# Mutating a nanobody against ferrous iron transport protein A

The target is ferrous iron transport protein A: MSKRIVPLNCLPIGKKGKVVKLISEGIIRRRMLDIGLIPDTVVEAVQKSPSGDPTAYYIRGAVMALRSEEAGKILVEMA

The starting nanobody, numbered sequentially like the target: EVQLVESGGGLVQAGGSLRLSCAASGFISDNAVLTWYRQAPGKEREWVAAIVSGGITIYADSVKGRFTISRDNSKNTVYLQMNSLKPEDTAVYYCNVWRRGRDGRYRDYWGQGTQVTVSS

Predicted structure:
Amino acid sequence: MSKRIVPLNCLPIGKKGKVVKLISEGIIRRRMLDIGLIPDTVVEAVQKSPSGDPTAYYIRGAVMALRSEEAGKILVEMA
Amino acid sequence: EVQLVESGGGLVQAGGSLRLSCAASGFISDNAVLTWYRQAPGKEREWVAAIVSGGITIYADSVKGRFTISRDNSKNTVYLQMNSLKPEDTAVYYCNVWRRGRDGRYRDYWGQGTQVTVSS
Repeated sequence: MSKRIVPLNCLPIGKKGKVVKLISEGIIRRRMLDIGLIPDTVVEAVQKSPSGDPTAYYIRGAVMALRSEEAGKILVEMA
Repeated sequence: EVQLVESGGGLVQAGGSLRLSCAASGFISDNAVLTWYRQAPGKEREWVAAIVSGGITIYADSVKGRFTISRDNSKNTVYLQMNSLKPEDTAVYYCNVWRRGRDGRYRDYWGQGTQVTVSS
């Protein structure tokens, strides 16, 4: 099966994806890298907030909330 | 191994439209990331729009609502429909394919660019 590349905000709750590329630029890109969204990092979508945004993700041992517009600039491989 | 040729650029007045094409010489799978970039004189190259697996599209805020990226798999071609053009859209536009090779490594393939000039 070929792997699909999707934005992180399209990763279904309970599914895992491996980070392959960040398309954000500048300070936002640096922030995402600093919290551990680097290539080959496995992330899991944990749950959405009650309002539906942001979504909590499991990233390198920590749970981090990312808004859809931020997560939408992080590309992951799904199995 | 993949060669990309952009076309469709030109001179257009503000408010006008252009459609850019990027023809690929090699096969492009659905799991490649297809991106349009642009570079204005004296500025760094910036991403404009991308299309990923399943036809999901992503746009820079500066072009959202005005530009549309698409692909035609039967023609191995990526398009950028640019509407409501502004002078600040003036740039050389580049097509990029980012995909996984047989060795498992991701690579960028770049076209040579097509000039878009928007006059006021």

Every structure and effect here is a prediction, and none rests on a binding measurement.

1. We begin with p.Trp98Arg in CDR3, and predicted binding is weaker than for the starting nanobody, our current lead. The tryptophan packs against the target's Val20 and Lys21. Arginine keeps both contacts and adds a hydrogen bond to the Val20 backbone, while two CDR2 contacts disappear. That bond is probably poor compensation for giving up a broad ring and putting positive charge beside a lysine.

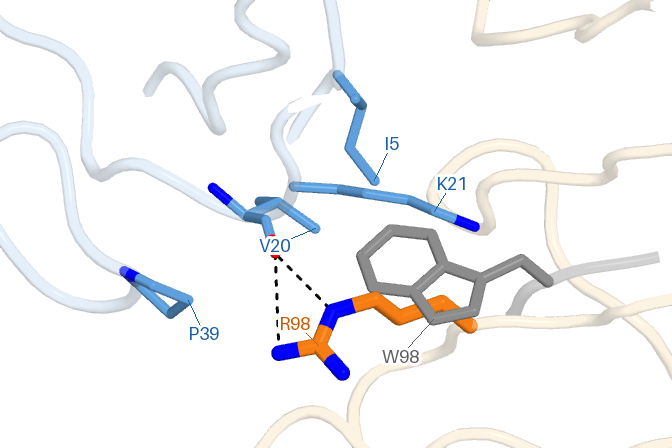
Close-up of p.Trp98Arg with target Ile5, Val20, Lys21 and Pro39, showing the old side chain in gray, the new one in orange and the target's residues in blue. Each close-up shows one of several predicted models, with close polar atoms joined by dashes; the description keeps to bonds found in a majority of the models.

2. With p.Val52Phe/p.Ile58Leu, computed binding goes down sharply. In the current lead these CDR2 residues share the target's Pro7, with Val52 also touching Leu75 and Ile58 touching Ile23. The mutant cannot be placed reliably on the target, so we have no new contacts to inspect and cannot divide the blame.

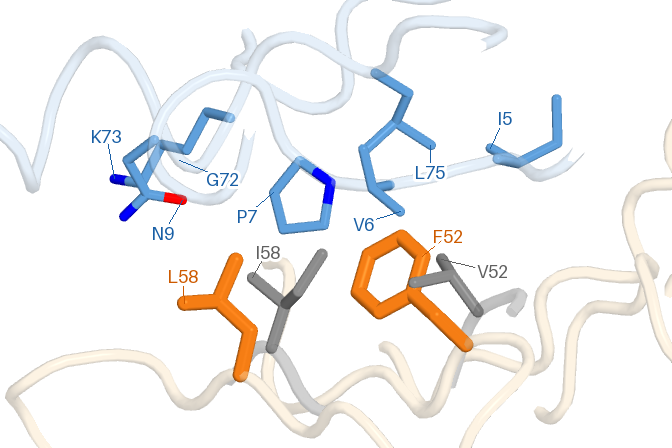
The p.Val52Phe/p.Ile58Leu sites, with target residues including Pro7, Gly72, Lys73 and Leu75.

3. Next comes p.Tyr106Pro in CDR3, and predicted binding is improved. The tyrosine lies against the target's Ile5, Val20 and Glu77 and hydrogen-bonds to that glutamate, whereas proline makes no lasting contact. But the binder's Trp98 now reaches Ile5, and its Arg100 and Asp108 form salt bridges with target Asp40 and Lys21, respectively. The loop seems to settle better, outweighing two lost CDR2 contacts. This becomes the current lead.

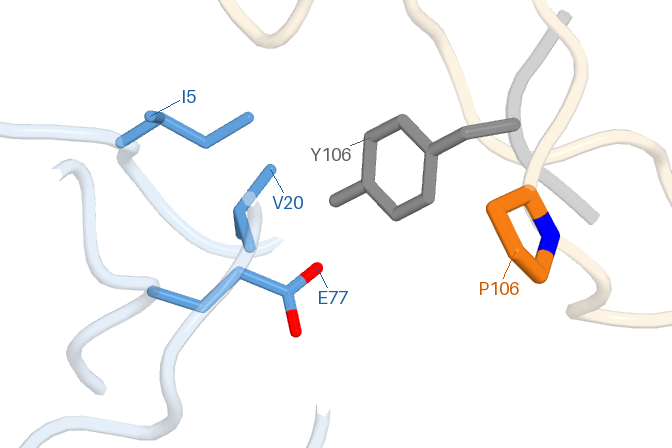
Position 106 in p.Tyr106Pro, with target Ile5, Val20 and Glu77.

4. For p.Ser53Phe in CDR2, predicted affinity falls steeply. Serine packs against the target's Arg4 and Ile5 and makes two hydrogen bonds to the Ile5 backbone, one from its own backbone and one from its side chain. Phenylalanine keeps the backbone pairing and the Arg4 contact. It loses the Ile5 packing and has no hydroxyl for the second bond, which likely explains the cost.

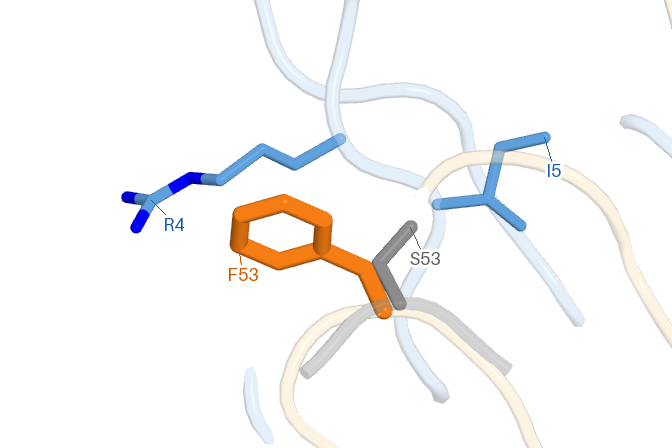
The p.Ser53Phe mutation beside target Arg4 and Ile5.

5. The pair p.Val33Leu/p.Ser53Asn makes predicted binding much weaker. In CDR1, leucine keeps valine's contacts with target Lys21 and Leu75 but lets go of Ile5. Asparagine still hydrogen-bonds to the Ile5 backbone, but its own backbone now bonds to Arg4 instead. The binder's framework Trp47 also loses contacts with target Ile23, Glu25 and Lys73. The disturbance is widespread, and we cannot assign it to either mutation.

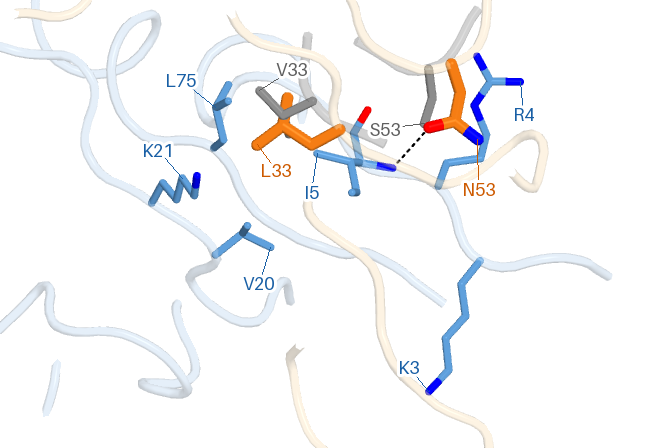
The p.Val33Leu/p.Ser53Asn sites, with target residues including Arg4, Ile5, Lys21 and Leu75.

6. With p.Asn31Asp in CDR1, predicted binding is reduced. Asparagine rests on the target's Ser2 and Lys3 and hydrogen-bonds to the Ser2 backbone. Aspartate only grazes Lys3 and Ile5. We might expect an acid to suit a nearby lysine, but no salt bridge appears, and losing the amide's hydrogen-bond donor probably matters more.

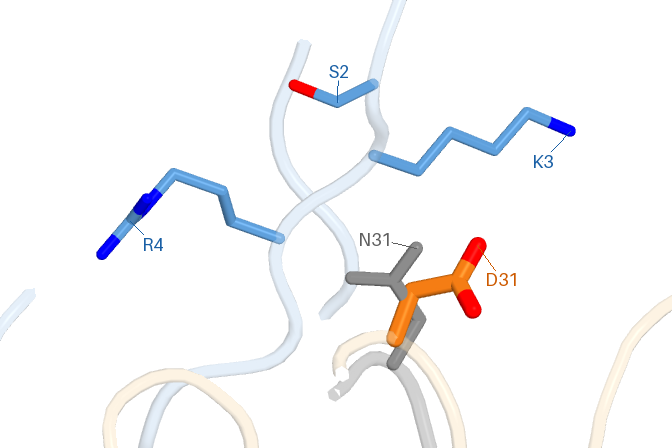
The p.Asn31Asp mutation with target Ser2, Lys3 and Arg4.

7. We return to CDR2 with p.Ser53Ala, and computed binding drops a long way. Alanine makes neither of serine's hydrogen bonds to target Ile5 and only brushes that residue and Arg4. Being small is apparently not enough: the hydroxyl seems to help hold the two backbones together.

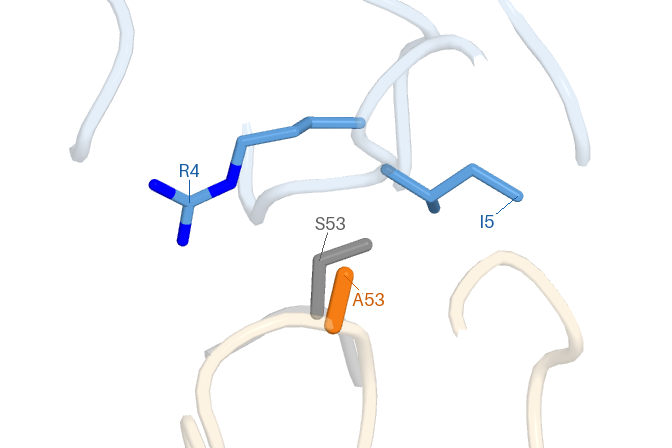
Target Arg4 and Ile5 next to p.Ser53Ala.

8. With p.Ala50Val, also in CDR2, predicted affinity rises. Alanine scarcely reaches the target's Ile23, while valine packs against it, and the binder's Ile56 regains a contact with target Val6. Two extra methyl groups plausibly fill a gap beside a hydrophobic side chain. We carry Val50 forward with Pro106 as the current lead.

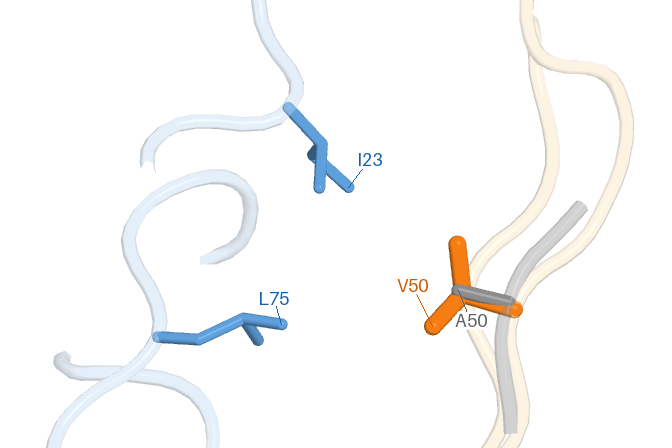
Position 50 in p.Ala50Val, with target Ile23 and Leu75.

9. For p.Trp98Leu, predicted binding is far weaker. Tryptophan spans the target's Ile5, Val20 and Lys21, but leucine reaches only Lys21. A new hydrogen bond from the binder's Tyr37 to that lysine does not rescue it. As with arginine, the likely problem is that the replacement cannot match the indole's broad, flat surface.

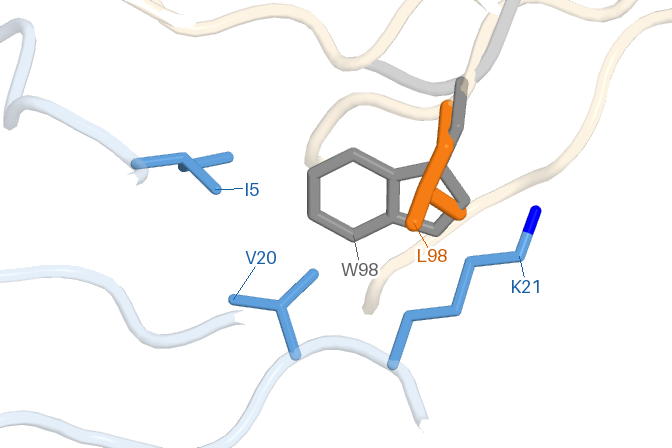
The p.Trp98Leu mutation with target Ile5, Val20 and Lys21.

10. Now p.Ser53Tyr, and computed binding goes down. Tyrosine touches only target Arg4, losing serine's packing and both hydrogen bonds with Ile5. The binder also loses its Asp30 salt bridge to Arg4 and its Ile56 contact with Val6. A hydroxyl at the end of a ring presumably sits too far out to replace serine's. The contacts do not explain why this costs less than phenylalanine or alanine.

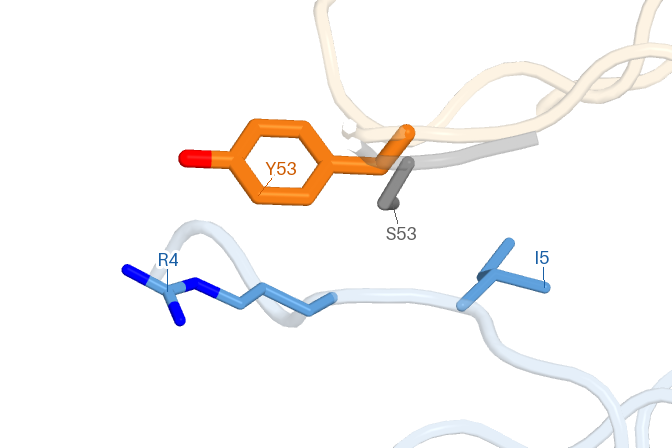
The p.Ser53Tyr mutation alongside target Arg4 and Ile5.

11. Taken alone, p.Ile58Leu lowers predicted affinity greatly. Both isomers pack against the target's Pro7 and Ile23, and the binder's Arg100 even gains packing on target Glu77, so the contacts do not account for the drop. Isoleucine's branch near the backbone may matter. This mutation could have sufficed to spoil design 2, leaving the effect of Phe52 unknown.

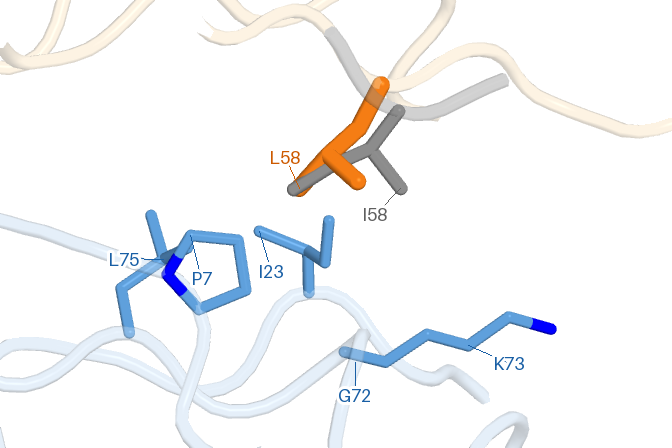
The p.Ile58Leu site, with target residues including Pro7, Ile23 and Leu75.

12. With p.Trp98Phe, predicted binding is reduced. The nanobody adopts a different pose, in which phenylalanine sits against target Val6, Pro7 and Cys10, leaving tryptophan's partners Ile5, Val20 and Lys21. This suggests that an aromatic ring alone is insufficient, and that the larger indole helps fix the binder's position.

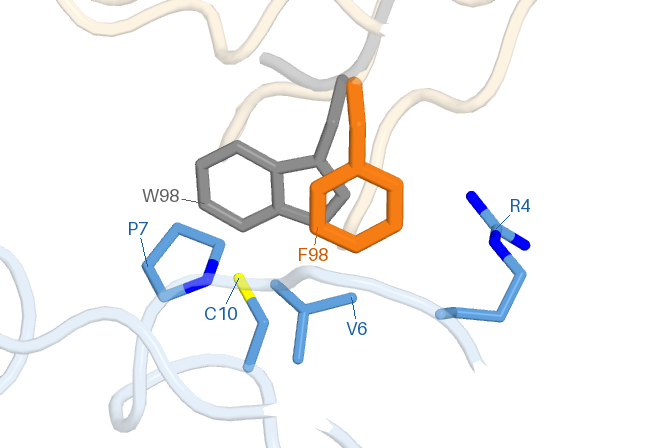
The p.Trp98Phe mutation with target Arg4, Val6, Pro7 and Cys10, with the old binder laid onto the new pose.

13. For p.Arg105Thr/p.Pro106His in CDR3, predicted binding is stronger. Position 105 has no persistent target contact before or after. Histidine, unlike proline, packs against target Val20 and Asp40 and hydrogen-bonds to both the Val20 backbone and Asp40. The binder's Arg100 also gains packing on target Glu77. A polar ring suits this mixed surface and is the likelier contributor, although neither mutation is tested alone. Both join Val50 in the current lead.

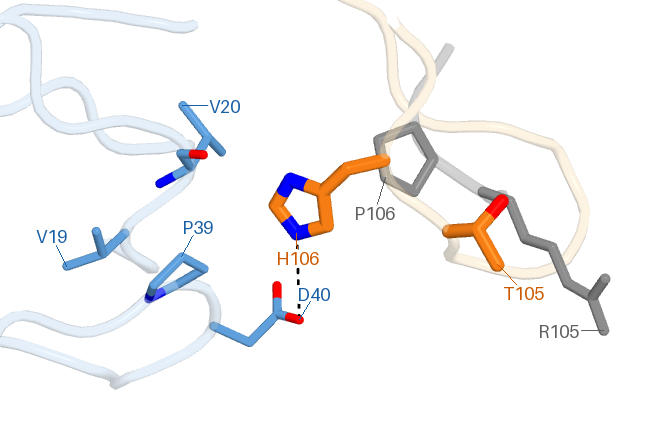
The p.Arg105Thr/p.Pro106His mutations, with target Val19, Val20, Pro39 and Asp40.

14. With p.Ala32Ser in CDR1, predicted binding is essentially unchanged. Either residue only skims the target's Ile5. The binder's neighbouring Asn31 gains a hydrogen bond to the backbone of target Lys3, without an evident benefit. The current lead keeps alanine.

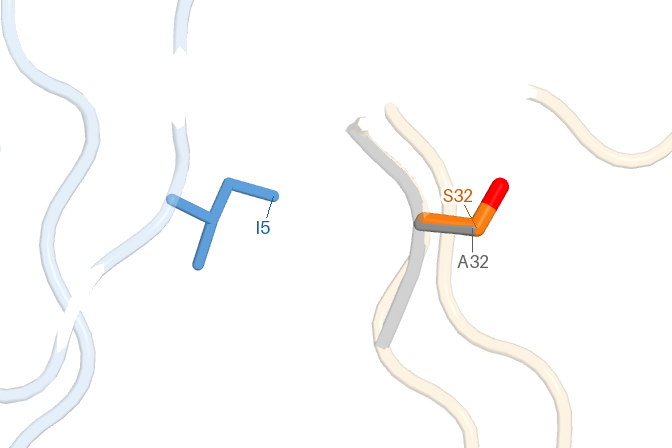
The p.Ala32Ser mutation near target Ile5.

15. Combining p.Val52Ala/p.Arg100Lys sends computed binding sharply down. In the current lead, Val52 packs against target Ile5 and Leu75, and Arg100 forms salt bridges with Asp40 and Glu77. The mutant yields no trustworthy pose. Alanine offers less hydrophobic surface, and lysine may span two acids less well than arginine, so either or both could be responsible.

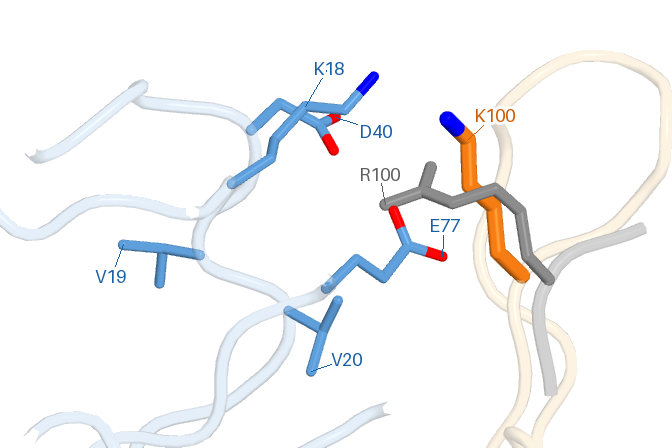
The p.Arg100Lys mutation with target residues including Val20, Asp40 and Glu77, with the variant laid onto the earlier design's pose.

16. With p.Val33Ala, predicted affinity falls a great deal. Valine packs against the target's Ile5 and Leu75. With alanine the binder shifts to another pose, where position 33 touches Val6 instead. Valine's branched side chain probably helps seat the nanobody on this hydrophobic patch.

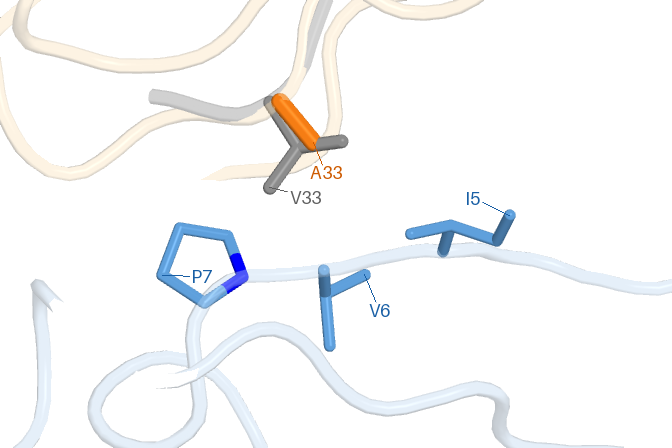
The p.Val33Ala mutation with target Ile5, Val6 and Pro7, with the old binder laid onto the new pose.

The best overall is design 13, which differs from the start by p.Ala50Val/p.Arg105Thr/p.Tyr106His. Its predicted binding is much stronger than the starting nanobody's, and its interface is modelled with confidence.

Its sequence is: EVQLVESGGGLVQAGGSLRLSCAASGFISDNAVLTWYRQAPGKEREWVAVIVSGGITIYADSVKGRFTISRDNSKNTVYLQMNSLKPEDTAVYYCNVWRRGRDGTHRDYWGQGTQVTVSS

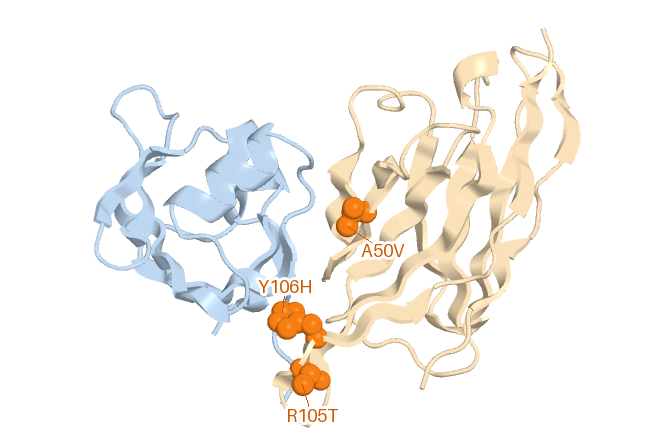
The whole final complex, with the target pale blue, the binder pale orange and side chains that differ from the start as orange spheres.

So what does this target want? The predictions favor closely fitted hydrophobic side chains: the binder's Val33 and Val52 on target Ile5 and Leu75, its Trp47, Val50 and Ile58 on Ile23, and its large Trp98 across Ile5 and Val20. Of these, Trp47 is never varied and Val52 never varied alone.

Around that core, they favor well-placed polar groups. The binder's Ser53 bonds to the target's Ile5 backbone, and its His106 to the Val20 backbone and Asp40. Charges are matched, with binder Arg100 meeting Asp40 and Glu77, Asp30 meeting Arg4, and Asp108 meeting Lys21.

They argue against replacing the binder's Trp98 or Ser53, shrinking Val33, putting an acid at 31, or even exchanging Ile58 for leucine. The predicted gains come from filling space at position 50 and reworking CDR3 around position 106.